Q: The target is a ribbon-helix-helix domain-containing protein from Alphaproteobacteria: MNFRRDHLLCKNVTINGHRTSLRLEQTFWDAFNEICQREELTVHQLFALIENHRQGSSRTSAVRTFIVNYLRAQVSKNNLHRKGNLSLILSEKFSGAGRDGVRDAEG

The starting nanobody is: QVQLQESGGGLVQPGGSLRLSCAASGTSLRIRVMGWYRQAPGKERELVASITGYEFTLYAESVEGRFTISRDNVKNTLYLQMNSLKPEDTAMYYCRDFRTDSWGQGTQVTVSS

Modelled complex:
Amino acid sequence: MNFRRDHLLCKNVTINGHRTSLRLEQTFWDAFNEICQREELTVHQLFALIENHRQGSSRTSAVRTFIVNYLRAQVSKNNLHRKGNLSLILSEKFSGAGRDGVRDAEG
Amino acid sequence: QVQLQESGGGLVQPGGSLRLSCAASGTSLRIRVMGWYRQAPGKERELVASITGYEFTLYAESVEGRFTISRDNVKNTLYLQMNSLKPEDTAMYYCRDFRTDSWGQGTQVTVSS
Repeated sequence: MNFRRDHLLCKNVTINGHRTSLRLEQTFWDAFNEICQREELTVHQLFALIENHRQGSSRTSAVRTFIVNYLRAQVSKNNLHRKGNLSLILSEKFSGAGRDGVRDAEG
Repeated sequence: QVQLQESGGGLVQPGGSLRLSCAASGTSLRIRVMGWYRQAPGKERELVASITGYEFTLYAESVEGRFTISRDNVKNTLYLQMNSLKPEDTAMYYCRDFRTDSWGQGTQVTVSS
């Protein structure tokens, strides 16, 4: 069995009361769960929000699109990047989200 | 428990505008995932706009560019600005707090010449 991170992970989920399966890369599952924690929603509530806005796209596409658009909006809104915390350097190491050398809101 | 009350509905001509309000009590709407739904006679309730706790907004394709969801934390009120209204926008409009699954009683919007 190959356990590479680029492999799609299939999980059984319940969306609006209907059981289904969804295949996403681990990075998308991690981001999805982070959004749930930030927004204080259960997994089922966030899937329902995404599903209730879905129009014609596949469920996998709707979920990935939501995640990317959500995170891009948060980066733009915050477009600071407070360099003064350890997360800037760790962001390069663990997420690749280096807005490096930018230190904003503080100067 | 969250209590929600919608207002601002009414009769309007095609091309007109309305602003719906959803006043909240029992909690702050700050950092809450909120949405506006509508239900036309004989149809299922559909989500038309939502705003996340950190101000990410989503719209149904049928209303994008015409409706704007917003929140006023001082007044603890959710808004839906509806411009360029069409007869197909006629429906009962409801606000919802996703975290507690709380709903208002609804406000009627009727678009007719």

A: Every structure here, and every verdict on binding, is computed rather than measured.

Q: The first round is p.Val33Ile in CDR1, numbering straight along the chain. The binder's Val33 rests against target Glu39 and Leu41. Claim: the variant and the parent sequence are predicted to bind about equally. True or false?

A: False; predicted binding is far worse, so Val33 stays. The variant cannot be placed on the target with confidence, leaving no contacts to explain why one extra carbon costs so much.

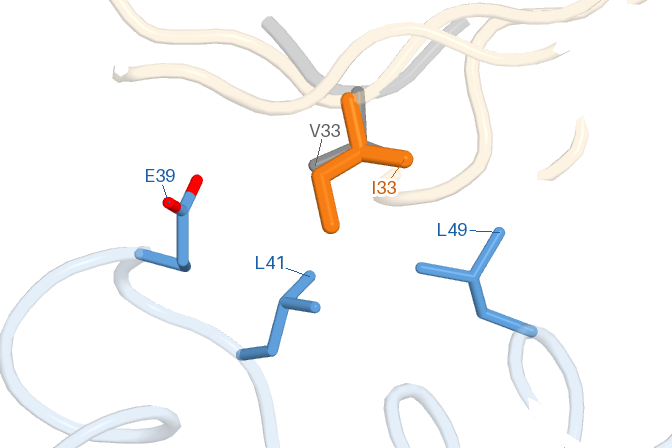
The p.Val33Ile site with target Glu39, Leu41 and Leu49, showing the old side chain in gray, the new one in orange and target residues in blue. Here and below, any dashes link polar atoms that lie close in one sampled model; some don't hold up in repeat predictions, and the text doesn't count them.

Q: The binder's Tyr59, in CDR2, only grazes target His53. Quick check on the prediction for p.Tyr59Gly: gain, loss, or wash?

A: Loss, and the parent sequence stands. Glycine still brushes His53, while binder Leu58 reaches target Leu49 and binder Arg99 hydrogen-bonds to the target's Glu40 backbone. These contacts don't explain the loss; glycine may make this stretch too flexible.

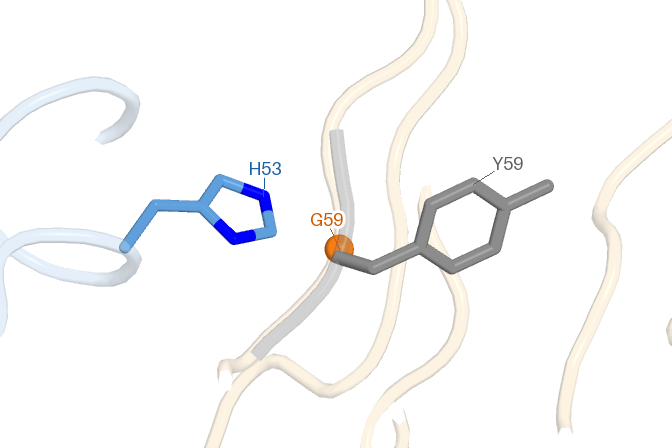
The p.Tyr59Gly site beside target His53.

Q: Phe56, in CDR2, lies against the target's helical residues Phe66, Asn69, Tyr70 and Ala73. Can p.Phe56Leu be regarded as beneficial for modelled binding?

A: No, it is detrimental and is dropped. Leucine keeps those partners except Ala73. Binder Tyr37 loses its hydrogen bond to target Asn52, and binder Tyr54 trades contacts with target Glu39 and Lys77 for Tyr70. Leucine probably covers this patch less fully than a flat ring.

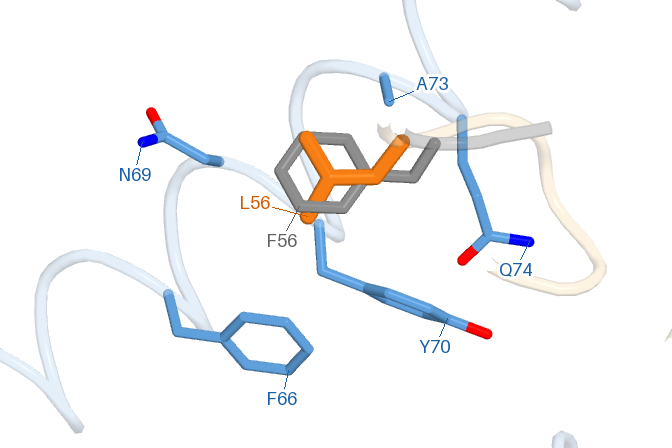
The p.Phe56Leu site with target Phe66, Asn69, Tyr70 and Ala73.

Q: Leu58, also in CDR2, touches target His53 and Phe66. Rate p.Leu58Tyr as positive, negative, or null for predicted affinity.

A: Strongly negative, most likely, so Leu58 remains. No reliable bound arrangement emerges. A rigid ring with a polar tip may fit poorly beside those target rings.

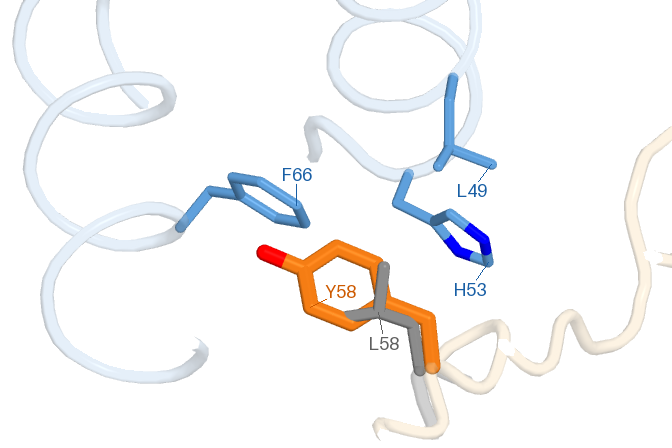
The p.Leu58Tyr site with target Leu49, His53 and Phe66.

Q: Glu55, in CDR2, makes only glancing contact with target Lys77. Claim: p.Glu55Trp leaves predicted binding about the same. True or false?

A: False; the variant is predicted to bind worse and is set aside. Tryptophan leans on Lys77 and binder Leu58 meets target Leu49, but the binder's Tyr54 backbone loses its hydrogen bond to Lys77. The added packing may not repay losing that bond and a negative charge near the lysine.

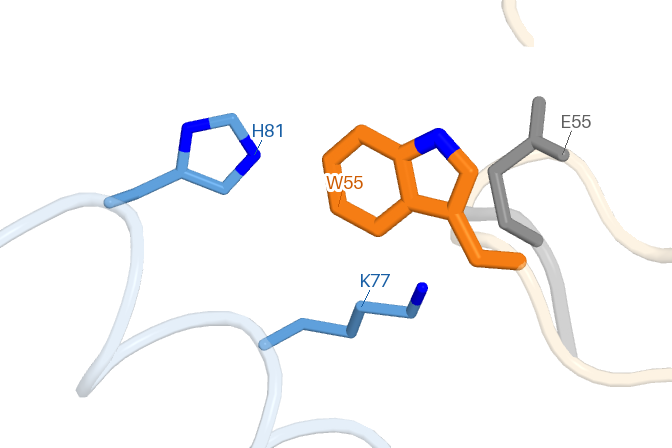
The p.Glu55Trp site with target Lys77 and His81.

Q: In CDR3, Arg99 packs against target Glu40, forms a salt bridge with it, and hydrogen-bonds through its backbone to target Gln45. Is p.Arg99Ala a predicted gain, loss, or wash?

A: A large loss, so Arg99 is kept. Alanine merely skims Gln45. Binder Leu58 picks up target Leu49, but binder Thr52 and Tyr54 lose their packing on target Tyr70 and Glu39, respectively. Leaving the acidic Glu40 without its positive partner is a likely cause.

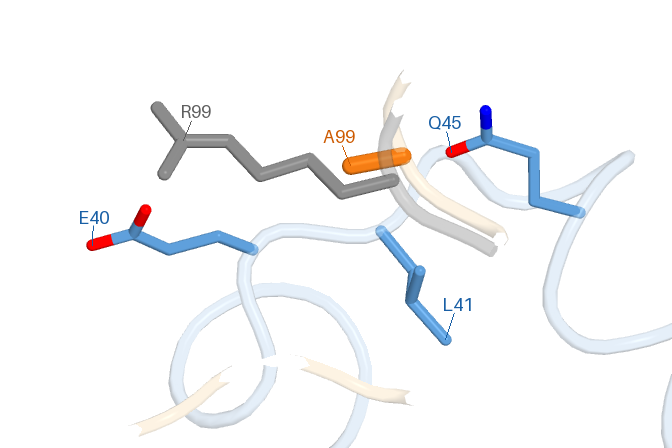
The p.Arg99Ala site with target Glu40, Leu41 and Gln45.

Q: Back to the binder's Phe56, on target Phe66, Asn69, Tyr70 and Ala73. Is p.Phe56Lys expected to help engage the target?

A: No, it is predicted to be highly detrimental, and Phe56 stays. The variant has no dependable placement. Burying a charge against this largely nonpolar patch is presumably costly.

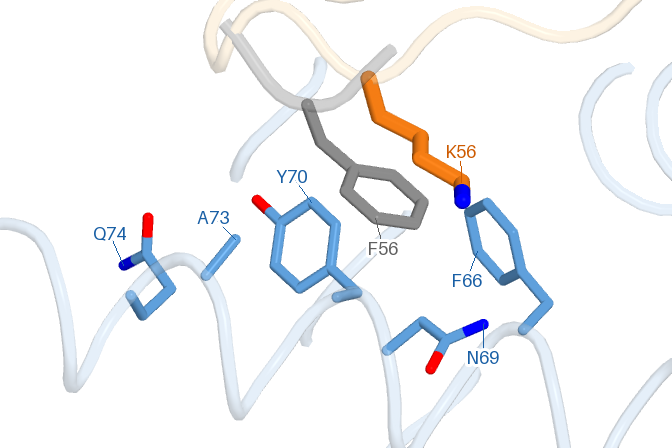
The p.Phe56Lys site with target Phe66, Asn69, Tyr70 and Ala73.

Q: This round pairs p.Tyr59Val with p.Arg99Met. The tyrosine grazes target His53, while the arginine holds target Glu40 and Gln45. Is the pair positive, negative, or null for computed affinity?

A: Very negative, most likely; neither is kept. Valine still grazes His53. Methionine lies against Glu40 without the salt bridge or the backbone bond to Gln45. Binder Val33 and Thr52 lose target Glu39 and Tyr70, respectively, though binder Leu58 gains target Leu49. The missing charge is a plausible cause, as with alanine, but the mutations cannot be separated.

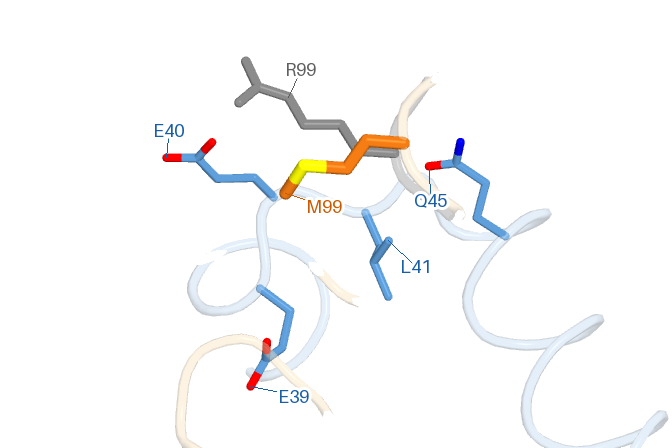
The p.Arg99Met site with target Glu39, Glu40, Leu41 and Gln45.

Q: Next come p.Thr52Asp in CDR2 and p.Phe98Asn in CDR3. Thr52 touches target Tyr70; Phe98 covers target Leu49 and bonds through its backbone to target Gln45. Claim: predicted binding matches the parent sequence. True or false?

A: False; it is predicted to be far worse, and both are discarded. Without a trustworthy complex, the cause is uncertain. Aspartate might repel target Glu39, and asparagine would offer Leu49 little hydrophobic surface.

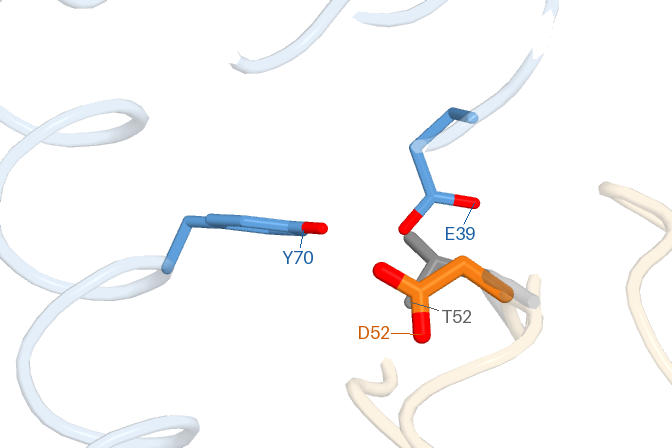
The p.Thr52Asp site with target Glu39 and Tyr70, with the variant laid onto the parent sequence's pose.

Q: Now p.Val33Ile comes with p.Tyr59Asn. The valine contacts target Glu39 and Leu41, and the tyrosine skims target His53. In the prediction, gain, loss, or wash?

A: A large loss, leaving the parent sequence unchanged. No convincing pose appears. Since p.Val33Ile does the same alone, it may be sufficient here, and the asparagine's effect is unknown.

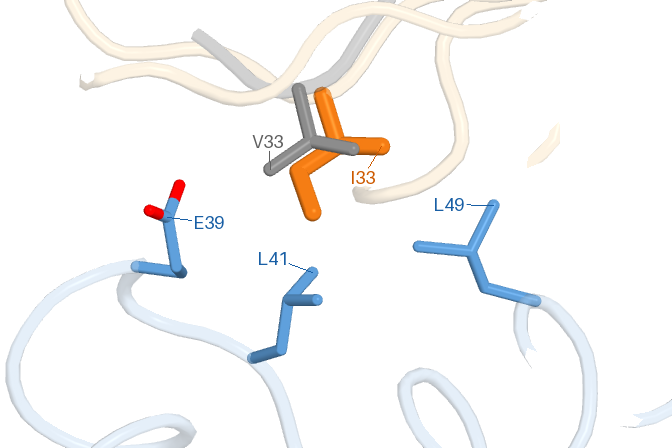
The p.Val33Ile site with target Glu39, Leu41 and Leu49.

Q: Can p.Phe56Asn, replacing the ring that meets target Phe66, Asn69, Tyr70 and Ala73, be considered beneficial for predicted binding?

A: No, it is very detrimental and is not adopted. Asparagine hydrogen-bonds to the Asn69 backbone and still touches Tyr70 and Ala73, but loses Phe66. A new polar bond apparently cannot replace broad aromatic packing.

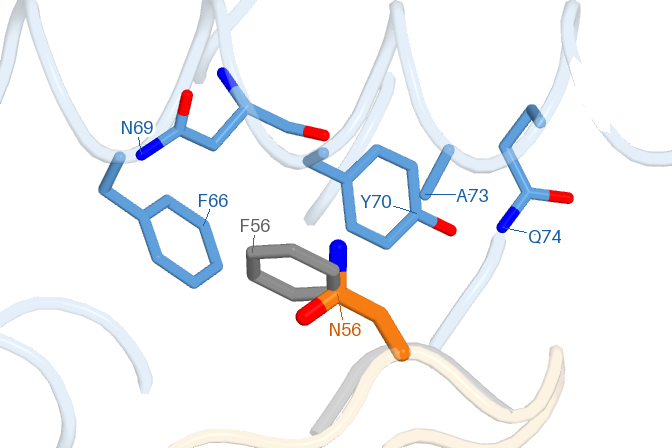
The p.Phe56Asn site with target Phe66, Asn69, Tyr70 and Ala73.

Q: The binder's Leu58 sits against target His53 and Phe66. Rate p.Leu58Met as positive, negative, or null for predicted affinity.

A: Positive, most likely, and Met58 enters the parent sequence. Methionine keeps both partners and adds target Leu49. Its longer, flexible, unbranched chain probably follows this surface in a way that neither leucine nor the rigid tyrosine can.

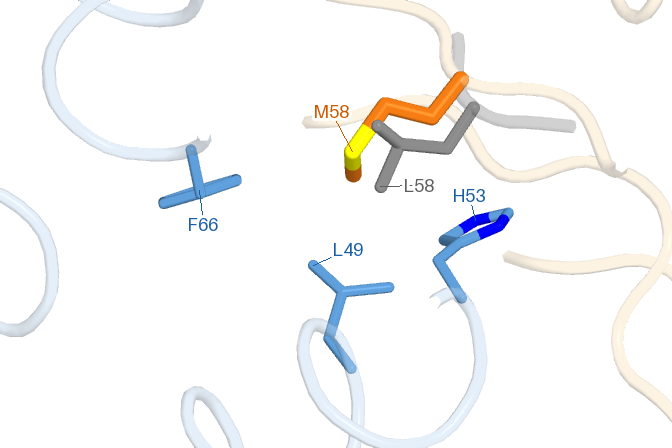
The p.Leu58Met site with target Leu49, His53 and Phe66.

Q: Take p.Phe56Ala with p.Arg99Lys. The ring spans target Phe66, Asn69, Tyr70 and Ala73, and the arginine engages target Glu40 and Gln45. Claim: modelled binding about equals that of the new parent sequence. True or false?

A: False; modelled binding is far worse, so neither carries forward. Lysine preserves arginine's contacts, including the salt bridge, whereas alanine reaches only Tyr70. That suggests the missing ring matters more, although this round does not isolate it.

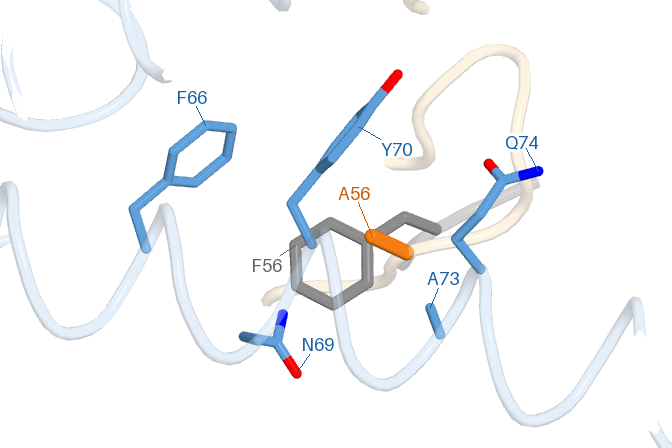
The p.Phe56Ala site with target Phe66, Asn69, Tyr70 and Ala73.

Q: What about p.Leu29Phe with p.Met58Leu? Leu29, in CDR1, has no lasting target contact, while Met58 touches target Leu49, His53 and Phe66. Predicted gain, loss, or wash?

A: Loss, and the parent sequence holds. Phe29 finds no stable partner, Leu58 gives up Leu49, and binder Ser50 stops packing against target His53. Undoing the earlier methionine gain could explain this, though Phe29 may contribute.

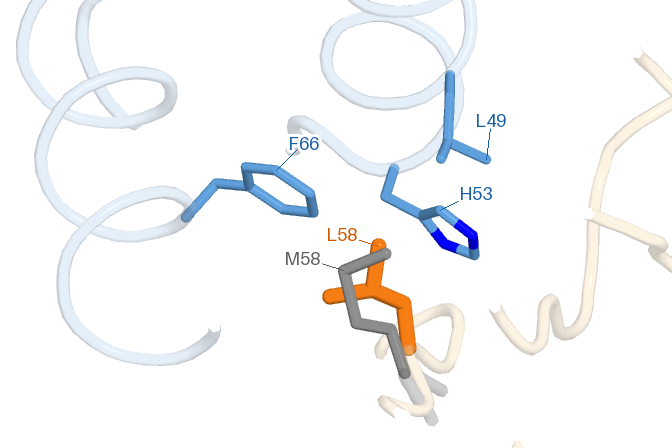
The p.Met58Leu site with target Leu49, His53 and Phe66.

Q: This round combines p.Leu29Val and p.Tyr54Ser. Leu29 has no consistent target partner. Tyr54, in CDR2, lies against target Arg38, Glu39 and Asp100, and its backbone bonds to target Gln74 and Lys77. Can the pair be called beneficial for predicted binding?

A: Yes, it is beneficial, and both join the parent sequence. Val29 makes no steady contact. Ser54 hydrogen-bonds to target Glu39, Tyr70 and Gln74, and through its backbone to Glu39 and Lys77. Binder Arg30 gains a salt bridge to target Glu40, while binder Arg32 packs against Glu40 and bonds to the target's Arg38 backbone.

In exchange, binder Val33, Thr52 and Arg99 lose packing on target Glu39, Tyr70 and Glu40, respectively. The small serine plausibly lets the loops settle into a better polar network, but neither mutation is tried alone.

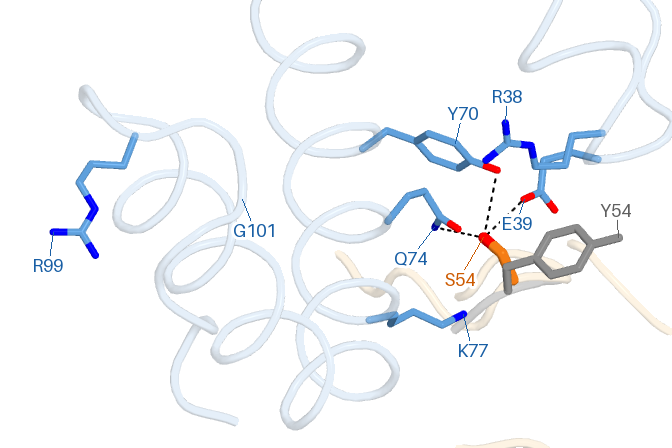
The p.Tyr54Ser site with target Arg38, Glu39, Tyr70, Gln74 and Lys77.

Q: Consider p.Arg32Tyr with p.Val33Phe. The arginine contacts target Glu40 and the Arg38 backbone, and the valine now touches only target Leu41. Positive, negative, or null for expected affinity?

A: Strongly negative, most likely, so both are dropped. Tyr32 bonds to the target's Glu39 backbone and rests on Glu39 and Glu40, while Phe33 touches target Leu41 and Leu49. However, binder Ser50 loses its packing on target His53, and binder Ser54 its bond to target Tyr70. The rings may displace CDR2, and removing a positive charge near the glutamates may also hurt.

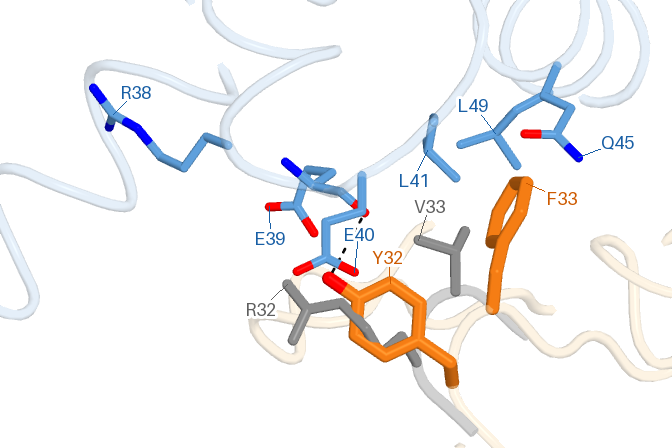
The p.Arg32Tyr and p.Val33Phe sites with target Arg38, Glu39, Glu40, Leu41 and Leu49.

Q: Now take p.Val33Trp with p.Arg99Thr. The valine meets target Leu41, and the arginine's backbone bonds to target Gln45. Claim: this variant and the parent sequence have about equal predicted affinity. True or false?

A: False; the variant is predicted to bind worse and is not kept. Trp33 spreads over target Leu41, Gln45, Ala48 and Leu49, but Thr99 has no stable contact. Binder Arg32, Tyr37 and Ser54 lose hydrogen bonds to target Arg38, Asn52 and Tyr70, respectively. Wider packing seems not to offset those bonds, though either mutation could be responsible.

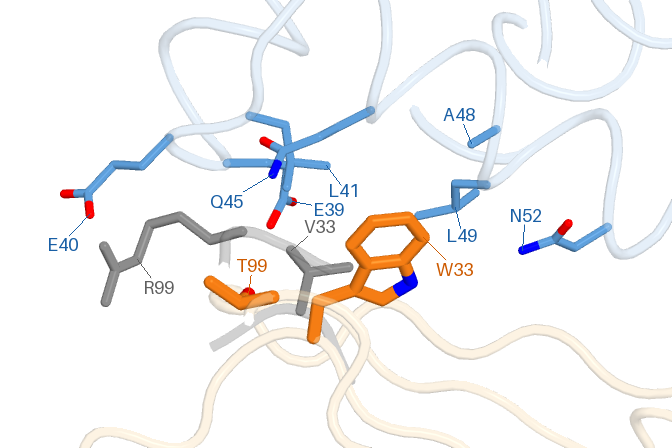
The p.Val33Trp and p.Arg99Thr sites with target Glu40, Leu41, Gln45, Ala48, Leu49 and Asn52.

Q: Which design comes out best overall?

A: The one carrying p.Leu29Val, p.Tyr54Ser and p.Leu58Met. Its interface is modelled with confidence, and it is predicted to bind far better than the starting nanobody: QVQLQESGGGLVQPGGSLRLSCAASGTSVRIRVMGWYRQAPGKERELVASITGSEFTMYAESVEGRFTISRDNVKNTLYLQMNSLKPEDTAMYYCRDFRTDSWGQGTQVTVSS

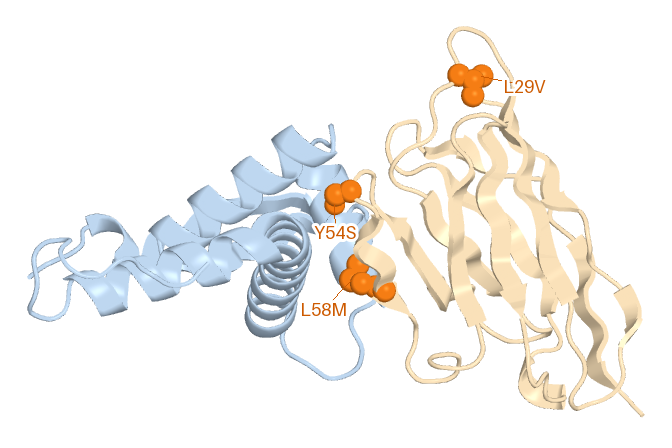
The whole final complex, with the target pale blue, the binder pale orange and the side chains that differ from the start as orange spheres.

Q: What does this target want from a binder?

A: The predictions favor a hydrophobic center flanked by polar contacts. On the binder, that means an aromatic Phe56 against target Phe66, Asn69, Tyr70 and Ala73, and a flexible Met58 against target Leu49, His53 and Phe66. They also favor a small, hydrogen-bonding Ser54 near target Glu39, Tyr70 and Gln74, seen only alongside Val29, and a positive charge near target Glu40, supplied first by binder Arg99 and finally by Arg30 and Arg32.

The favored design also keeps its Val33 on target Leu41, its Phe98 and Arg99 backbones bonded to target Gln45, and its Tyr37, Leu47 and Ser50 along target Asn52 and His53.

The predictions argue against aliphatic, polar or charged replacements for binder Phe56, tyrosine at 58, larger residues at 33 and uncharged ones at 99, though several of these appear only in pairs. They also favor leaving binder Glu55 and Tyr59 alone despite their faint contacts, and being wary of bulk that adds packing at the expense of hydrogen bonds.